The starting design is a 93-residue minibinder that lays its third strand along a strand of its target, 3-hydroxybutyryl-CoA dehydratase, while a helix and nearby loops rest against the target's helices.

Target sequence: MNAKLAFEDLKLEETREAVVVESLTRTQIVQYAAGSGDFNPIHHDETFATKAAGYPSVFAHGMLTMGLTGRLLTDWLGDGVLRSFGVRFVRQVWPGDSLKATGRVTRLEPGAGEGLVEIELVTSNQKGEPVVTGSATAVLPRRG

Starting binder: GRWIVRATFKRRPPGSDDPDDIEELVIVFPIEAPAAPIPFGEGGGRFRLEMYRALAGGDEEAFEALLANPAAANGWLIVEVRVRDGWDDEDDN

Predicted starting complex, target first:
Amino acid sequence: MNAKLAFEDLKLEETREAVVVESLTRTQIVQYAAGSGDFNPIHHDETFATKAAGYPSVFAHGMLTMGLTGRLLTDWLGDGVLRSFGVRFVRQVWPGDSLKATGRVTRLEPGAGEGLVEIELVTSNQKGEPVVTGSATAVLPRRG
Amino acid sequence: GRWIVRATFKRRPPGSDDPDDIEELVIVFPIEAPAAPIPFGEGGGRFRLEMYRALAGGDEEAFEALLANPAAANGWLIVEVRVRDGWDDEDDN
């Protein structure tokens, strides 16, 4: 566990924002396909995506966008602190899209030596449209 | 530690012209605890394999057919994922 802050450093309704990708490339999507093992052709085969599946182009894996959303959490809270992470994928993410993740602290529960925090998440594209919504919980050390 | 994944997929059934005709598939499976906030060292390939097992419903021939021609399952899109540590079921306890 590599927490970046203590439980007491957070306040209810505190927010954090980050641009998690600028102008997502087809290469980045292909790199994710290779790293994840998810070779669904809607993510890398333009002819299949447009002619067989009926999409305007290839597009990002949902799981890639979940990972990008998760970078907000690790950059903010640190590594190994998450206890849960859940998202809904509410809009496709296309090549050329830029994504901004926003987290809002919705719950703080102090404990003995550590505290539990809950964060509501929204990731939006360059038009301000949500593409991912969700929440996460984390455990942070308390100041001695 | 092990994390439990719950993933939900949706599609319009093959041959349906009704845009409101939506099928849903929910899968639940364990993964090894990831170092990153995403269970992505295990990858979307694991999610697709578990989806194929659920679609095959215990029929080994159907499962092998999906492995041989994964395009047959490509109408399914992931719509929701939840991961949590230390739990073996869907209860929030």

Binder V79, V81, V83 and D85 form backbone hydrogen bonds with target F89, V87, F85 and R83. Beside this ladder, binder F40, F47, I78 and V81 gather around target M63 in a hydrophobic patch. Every structure here, like every gain, loss or lack of change, is a computational estimate rather than a measurement. Each variant mutates the working design, the best binder so far, and is compared with it.

## F40→L + N74→W

Binder F40 lies against target Y32, M63, M66 and G67, and binder N74 against target P41 and F48. What does F40→L + N74→W do in these loops?

Predicted binding is improved, and both mutations enter the working design. Binder W74 keeps the old partners and adds packing and a backbone hydrogen bond with target N40. Binder L40 only grazes target M66, and binder G44 loses its bond to target S36. The broad indole may outweigh these losses, though neither mutation is tested alone.

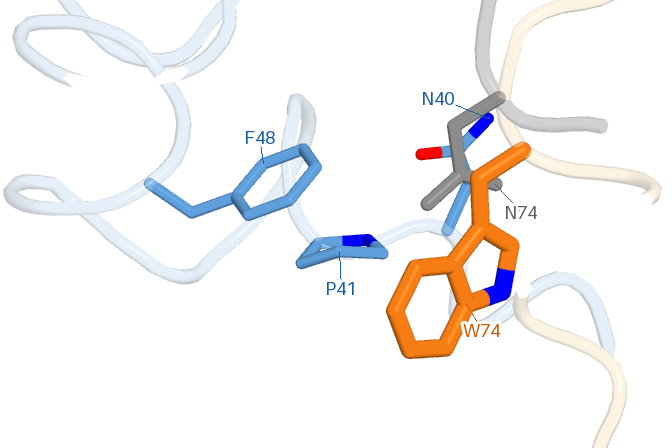
N74→W beside target N40, P41 and F48, with the old side chain gray, the new one orange and target residues blue. Only one of the repeated predictions is pictured each time, with dashes for its possible hydrogen bonds; only those that persist from model to model count as bonds in the text.

## R48→H + E80→P

From the binder's helix, R48 hydrogen-bonds to the backbone of target G37, while binder strand residue E80 forms a salt bridge with target R88. How does R48→H + E80→P fare?

The modelled interaction gets much weaker, and no reliable pose emerges. Proline plausibly distorts the pairing strand besides removing the charge, and histidine may lack arginine's reach.

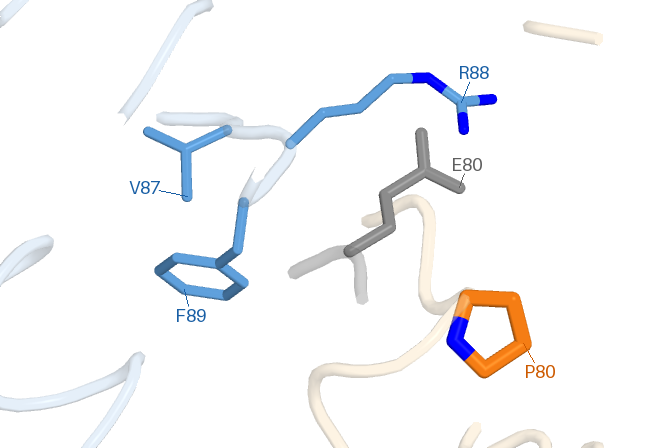
E80→P laid onto the earlier pose, near target V87, R88 and F89.

## F47→N + R48→D

What follows from F47→N + R48→D, in the helix where binder F47 touches target M63 and binder R48 bonds to target G37?

Predicted binding is sharply reduced, leaving the binder's placement uncertain. Asparagine is a poor partner for methionine, and aspartate may be repelled by target D38; either could be responsible.

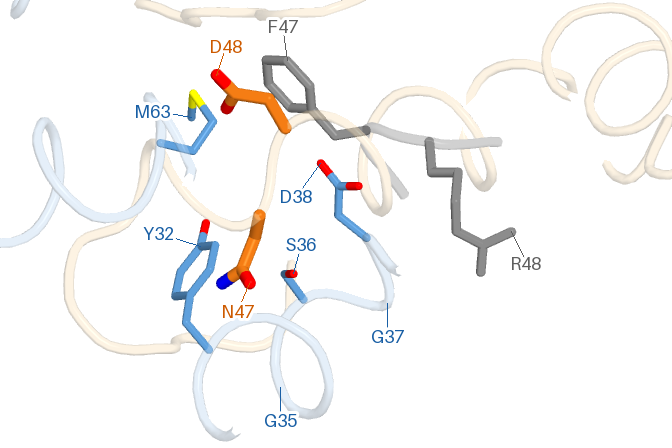
F47→N + R48→D on the earlier pose, with target Y32, G35, S36, G37, D38 and M63.

## L77→I + I78→E

On the third strand, binder L77 brushes target I42, Y55 and Q92, and binder I78 sits against target M63 and F89. Where does L77→I + I78→E lead?

It leads to a far weaker modelled interaction, without a dependable pose. Burying a charge in the hydrophobic patch seems the likelier cause, although the milder mutation may contribute.

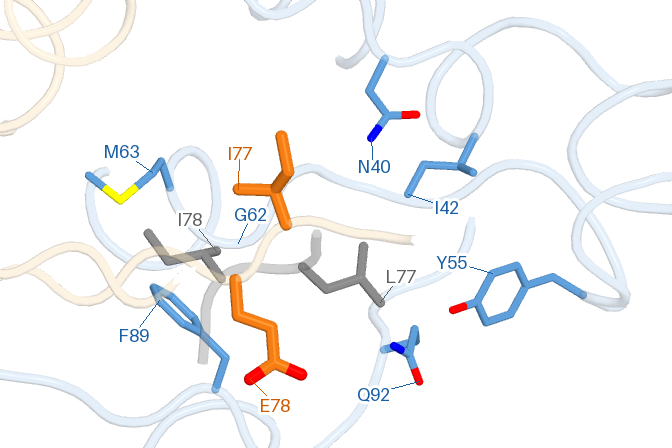
L77→I + I78→E on the earlier pose, with target residues including I42, Y55, M63 and F89.

## V81→Y

Binder V81 pairs with target V87 and tucks its side chain among target M63, M66 and F89. What does V81→Y make of that space?

Predicted binding falls steeply, and the binder cannot be placed with confidence. The site probably lacks room for a large, polar-tipped ring while the strands stay paired.

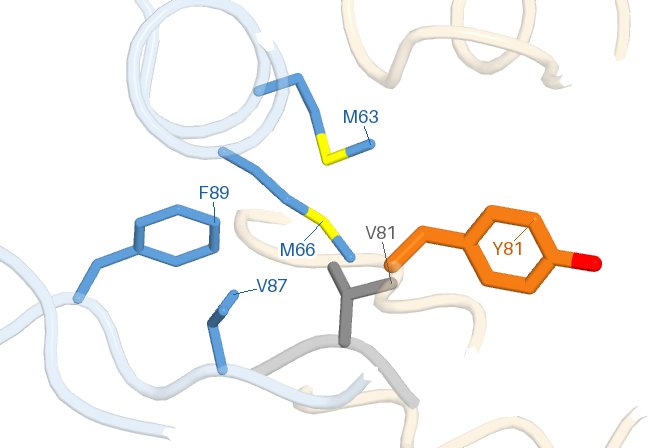
V81→Y on the earlier pose, among target M63, M66, V87 and F89.

## L40→A

Binder loop residue L40 makes only glancing contact with target M66. Does L40→A matter?

Here it does: the modelled interaction gets much weaker, with no trustworthy pose. So light a contact does not explain so large a loss.

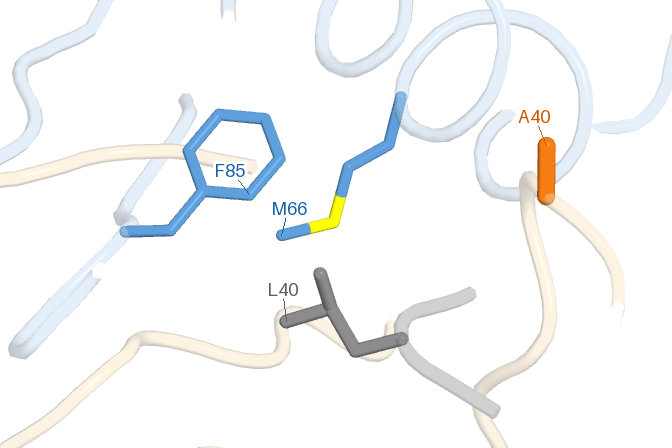
L40→A on the earlier pose, near target M66 and F85.

## W3→R

On the binder's first strand, W3 leans on target L82. What is the effect of W3→R?

Predicted binding is greatly reduced, and the arrangement of the complex becomes unclear. A flexible, charged side chain may replace the ring poorly, either against the target or within the binder's fold.

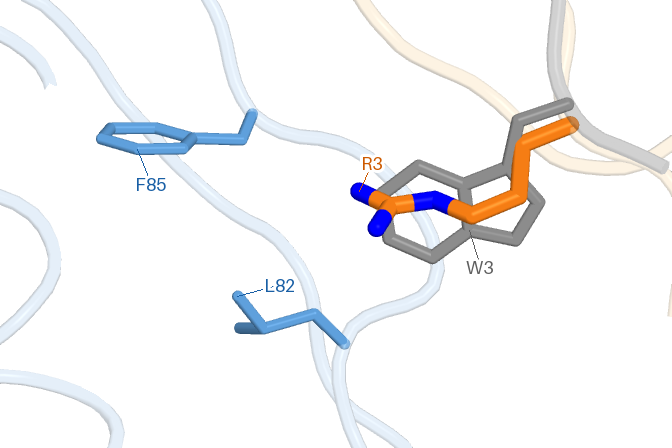
W3→R on the earlier pose, beside target L82 and F85.

## R48→K + E80→A

Binder R48 reaches the backbone of target G37, and binder E80 pairs its charge with target R88. What about R48→K + E80→A?

The modelled interaction weakens severely, and no convincing pose is found. Alanine cannot form the salt bridge, and lysine offers different hydrogen-bond geometry from arginine, so both may cost something.

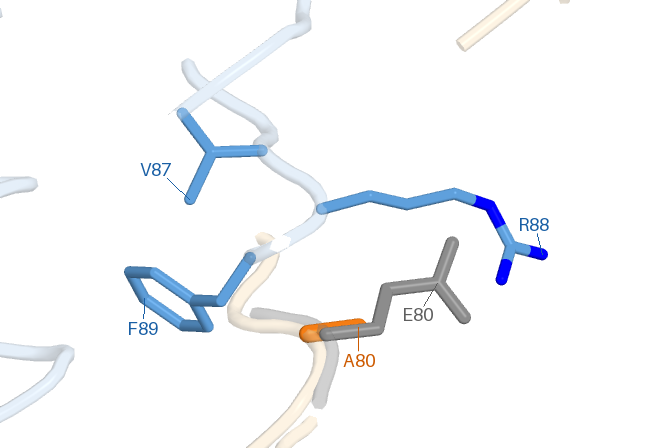
E80→A on the earlier pose, facing target V87, R88 and F89.

## A36→L

Binder A36 sits in a loop with no consistent target contact. What does A36→L change?

The modelled interaction gets stronger, and the mutation is carried forward. Binder L36 meets target L82, S84 and F85, probably burying more nonpolar surface. Binder W3 shifts from target L82 to target R83, while binder I38 and R84 lose their contacts with target G67 and S84.

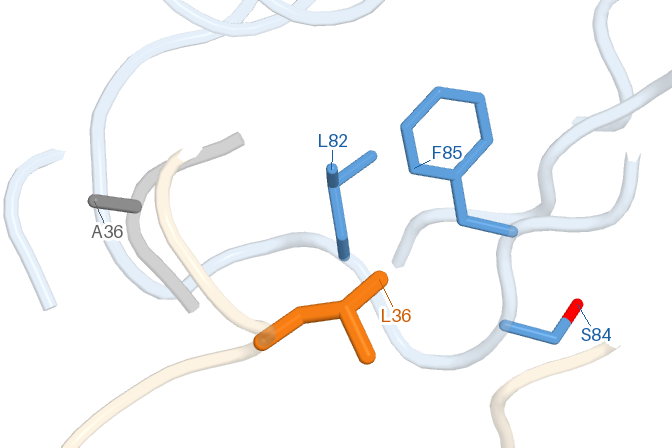
A36→L beside target L82, S84 and F85, with the old binder laid onto the new pose.

## P70→A

In another loop, binder P70 rests on target F39. How does the design respond to P70→A?

A large drop in predicted binding follows, and the pose is unresolved. Proline's ring may both fit against the aromatic side chain and stiffen the loop, which alanine would do less well.

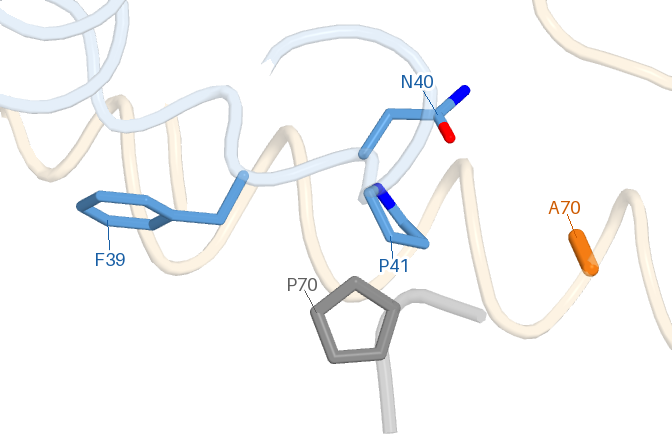
P70→A on the earlier pose, near target F39, N40 and P41.

## W3→R with L36 present

Binder W3 now lies against target R83. What does W3→R do in this setting?

Predicted binding is again heavily reduced, with no reliable placement. Like charges may repel here, but the loss in both settings suggests that the ring itself matters.

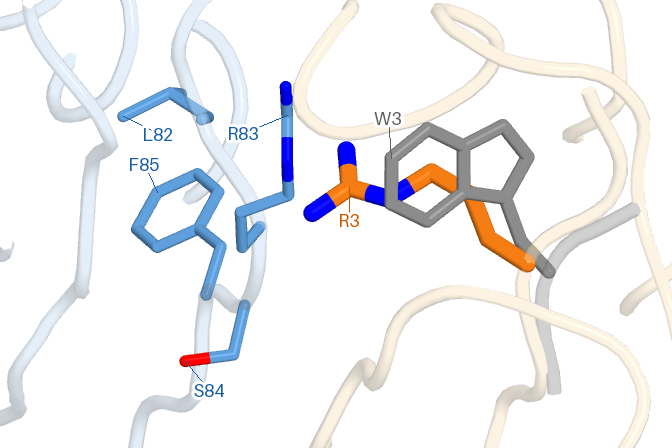
W3→R on the earlier pose, alongside target L82, R83, S84 and F85.

## A73→I + R82→Q

Binder loop residue A73 skims target N40, and binder strand residue R82 skims target F85 and G86. What comes of A73→I + R82→Q?

Predicted binding is essentially unchanged, so the working design stays. Binder I73 still only brushes target N40, and binder Q82 settles on target G86. Binder R48 trades contact with target N40 for a bond to target G37. Both mutated side chains appear peripheral.

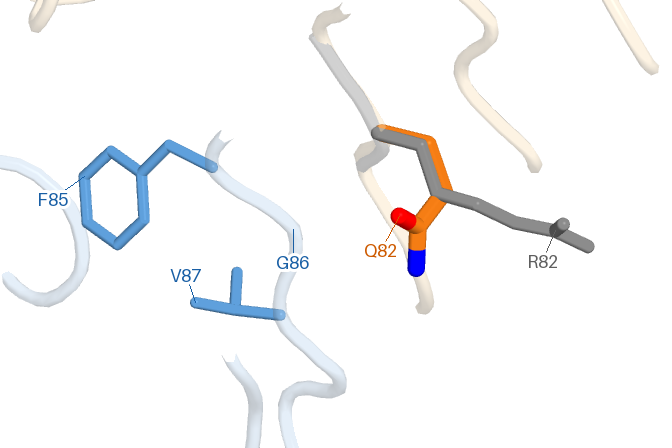
R82→Q next to target F85, G86 and V87.

## F47→I + V83→I

Binder F47 contacts target M63 from the helix, and binder V83 shares a backbone bond with target F85. Which way does F47→I + V83→I move things?

Predicted binding improves, and the pair joins the working design. Both isoleucines keep those contacts, while binder R48 stops touching target N40. A subtly better hydrophobic fit is possible, but the contacts neither explain the gain nor assign it to one mutation.

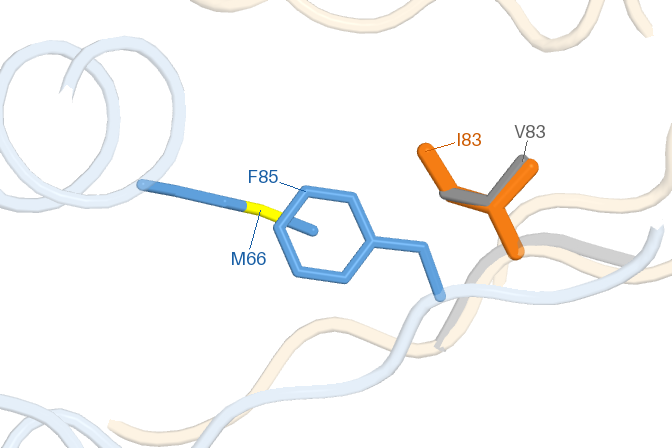
V83→I near target M66 and F85.

## L40→A in a new setting

Binder L40 now lightly touches target Y32. What does L40→A do this time?

The modelled interaction stays about as strong, and the working design keeps leucine. Binder A40 grazes target Y32 and G67. The mutations adopted since the earlier attempt may have made the interface less dependent on this side chain.

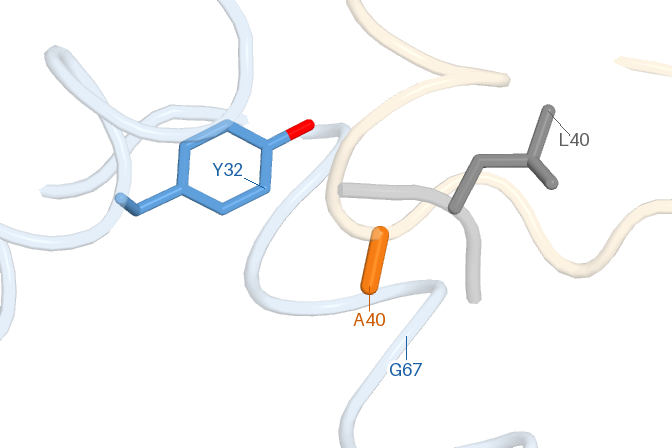
L40→A with target Y32 and G67.

## G41→A + I83→V

Binder loop residue G41 just reaches target G35 and S36, while binder I83 pairs with target F85. What happens with G41→A + I83→V?

The modelled interaction gets far weaker. Binder A41 also brushes target Y32, to which binder L40 gains a backbone bond. Binder V83 now pairs with and lies against target R83, and binder V81 loses target M63. The strand seems to slip, perhaps because the loop needs glycine's flexibility, though that mutation is not isolated.

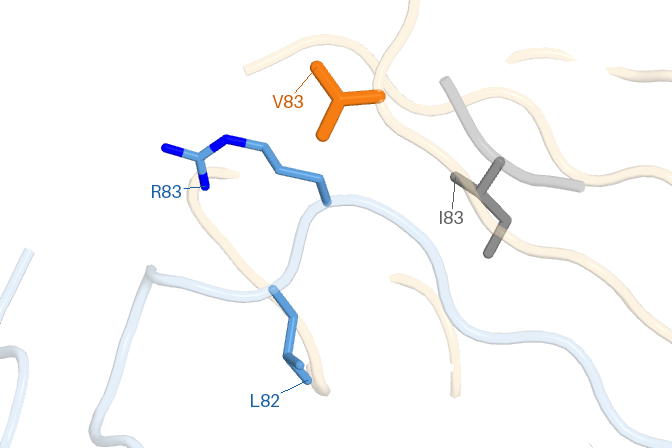
I83→V near target L82 and R83, with the old binder laid onto the new pose.

## G45→R + I83→V

Binder helix residue G45 grazes target S36, and binder I83 bonds to target F85. How does G45→R + I83→V compare?

Predicted binding holds roughly level, and neither mutation is kept. Both contacts persist, and binder R82 gains one with target G86. Valine can thus be tolerated at binder position 83, which points suspicion toward G41→A in the previous variant.

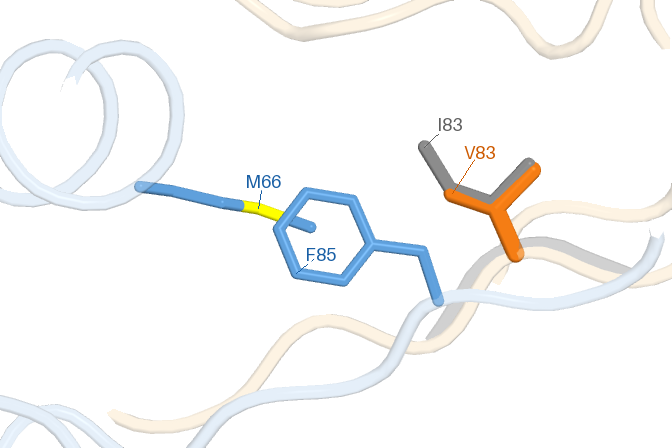
I83→V beside target M66 and F85.

## R48→K + V81→L

Binder R48 now forms a salt bridge with target D38, while binder V81 pairs with target V87 and contacts target M63, M66 and F89. What results from R48→K + V81→L?

Predicted binding is much reduced. Binder K48 keeps the salt bridge, but binder L81 retains only target M66 from the patch and switches its backbone bond to target F85. The longer side chain may push the strand out of register, although lysine could share the blame.

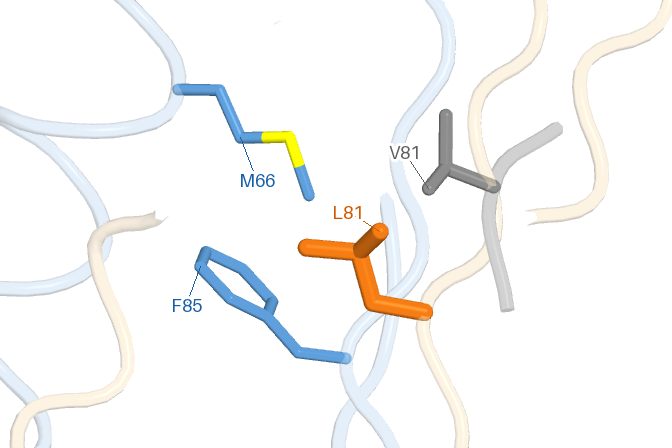
V81→L near target M66 and F85, with the old binder laid onto the new pose.

## What the target favors

The best design overall carries A36→L + F40→L + F47→I + N74→W + V83→I, and its predicted binding is greatly improved over the start, with a confidently modelled interface.

Its sequence: GRWIVRATFKRRPPGSDDPDDIEELVIVFPIEAPALPIPLGEGGGRIRLEMYRALAGGDEEAFEALLANPAAAWGWLIVEVRIRDGWDDEDDN

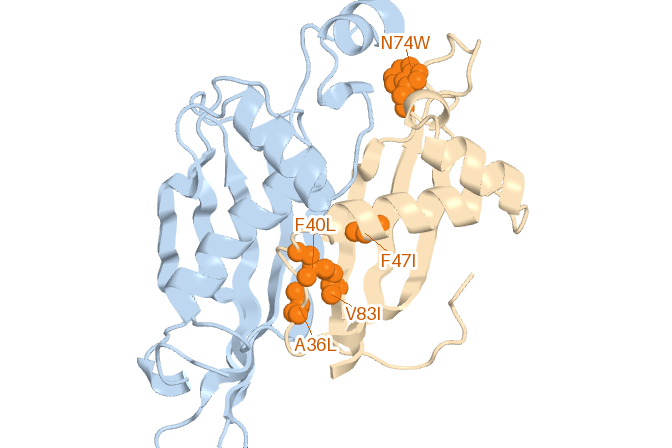
The whole final complex, with the target pale blue, the binder pale orange and side chains that differ from the start as orange spheres.

The predictions favor a binder strand paired in register with target F89, V87, F85 and R83. Its side chains should be aliphatic toward the patch around target M63, with isoleucine at binder position 78 and compact valine at 81, supported by a hydrophobic residue at 47. Binder position 83 can take isoleucine or valine.

Around that core, they favor nonpolar bulk: binder L36 and W3 against target residues 82 to 85, binder P70 on target F39, and binder W74 among target I42, F48 and A53. Binder E80 and R48 complement target R88 and D38, though neither is tested alone.

The predictions argue against proline in the pairing strand, charge in the hydrophobic patch, larger residues at binder position 81, arginine at 3, alanine at 70 and probably the loss of glycine at 41. Binder positions 45, 73 and 82 look more permissive, while the tolerance of position 40 depends on the rest of the design.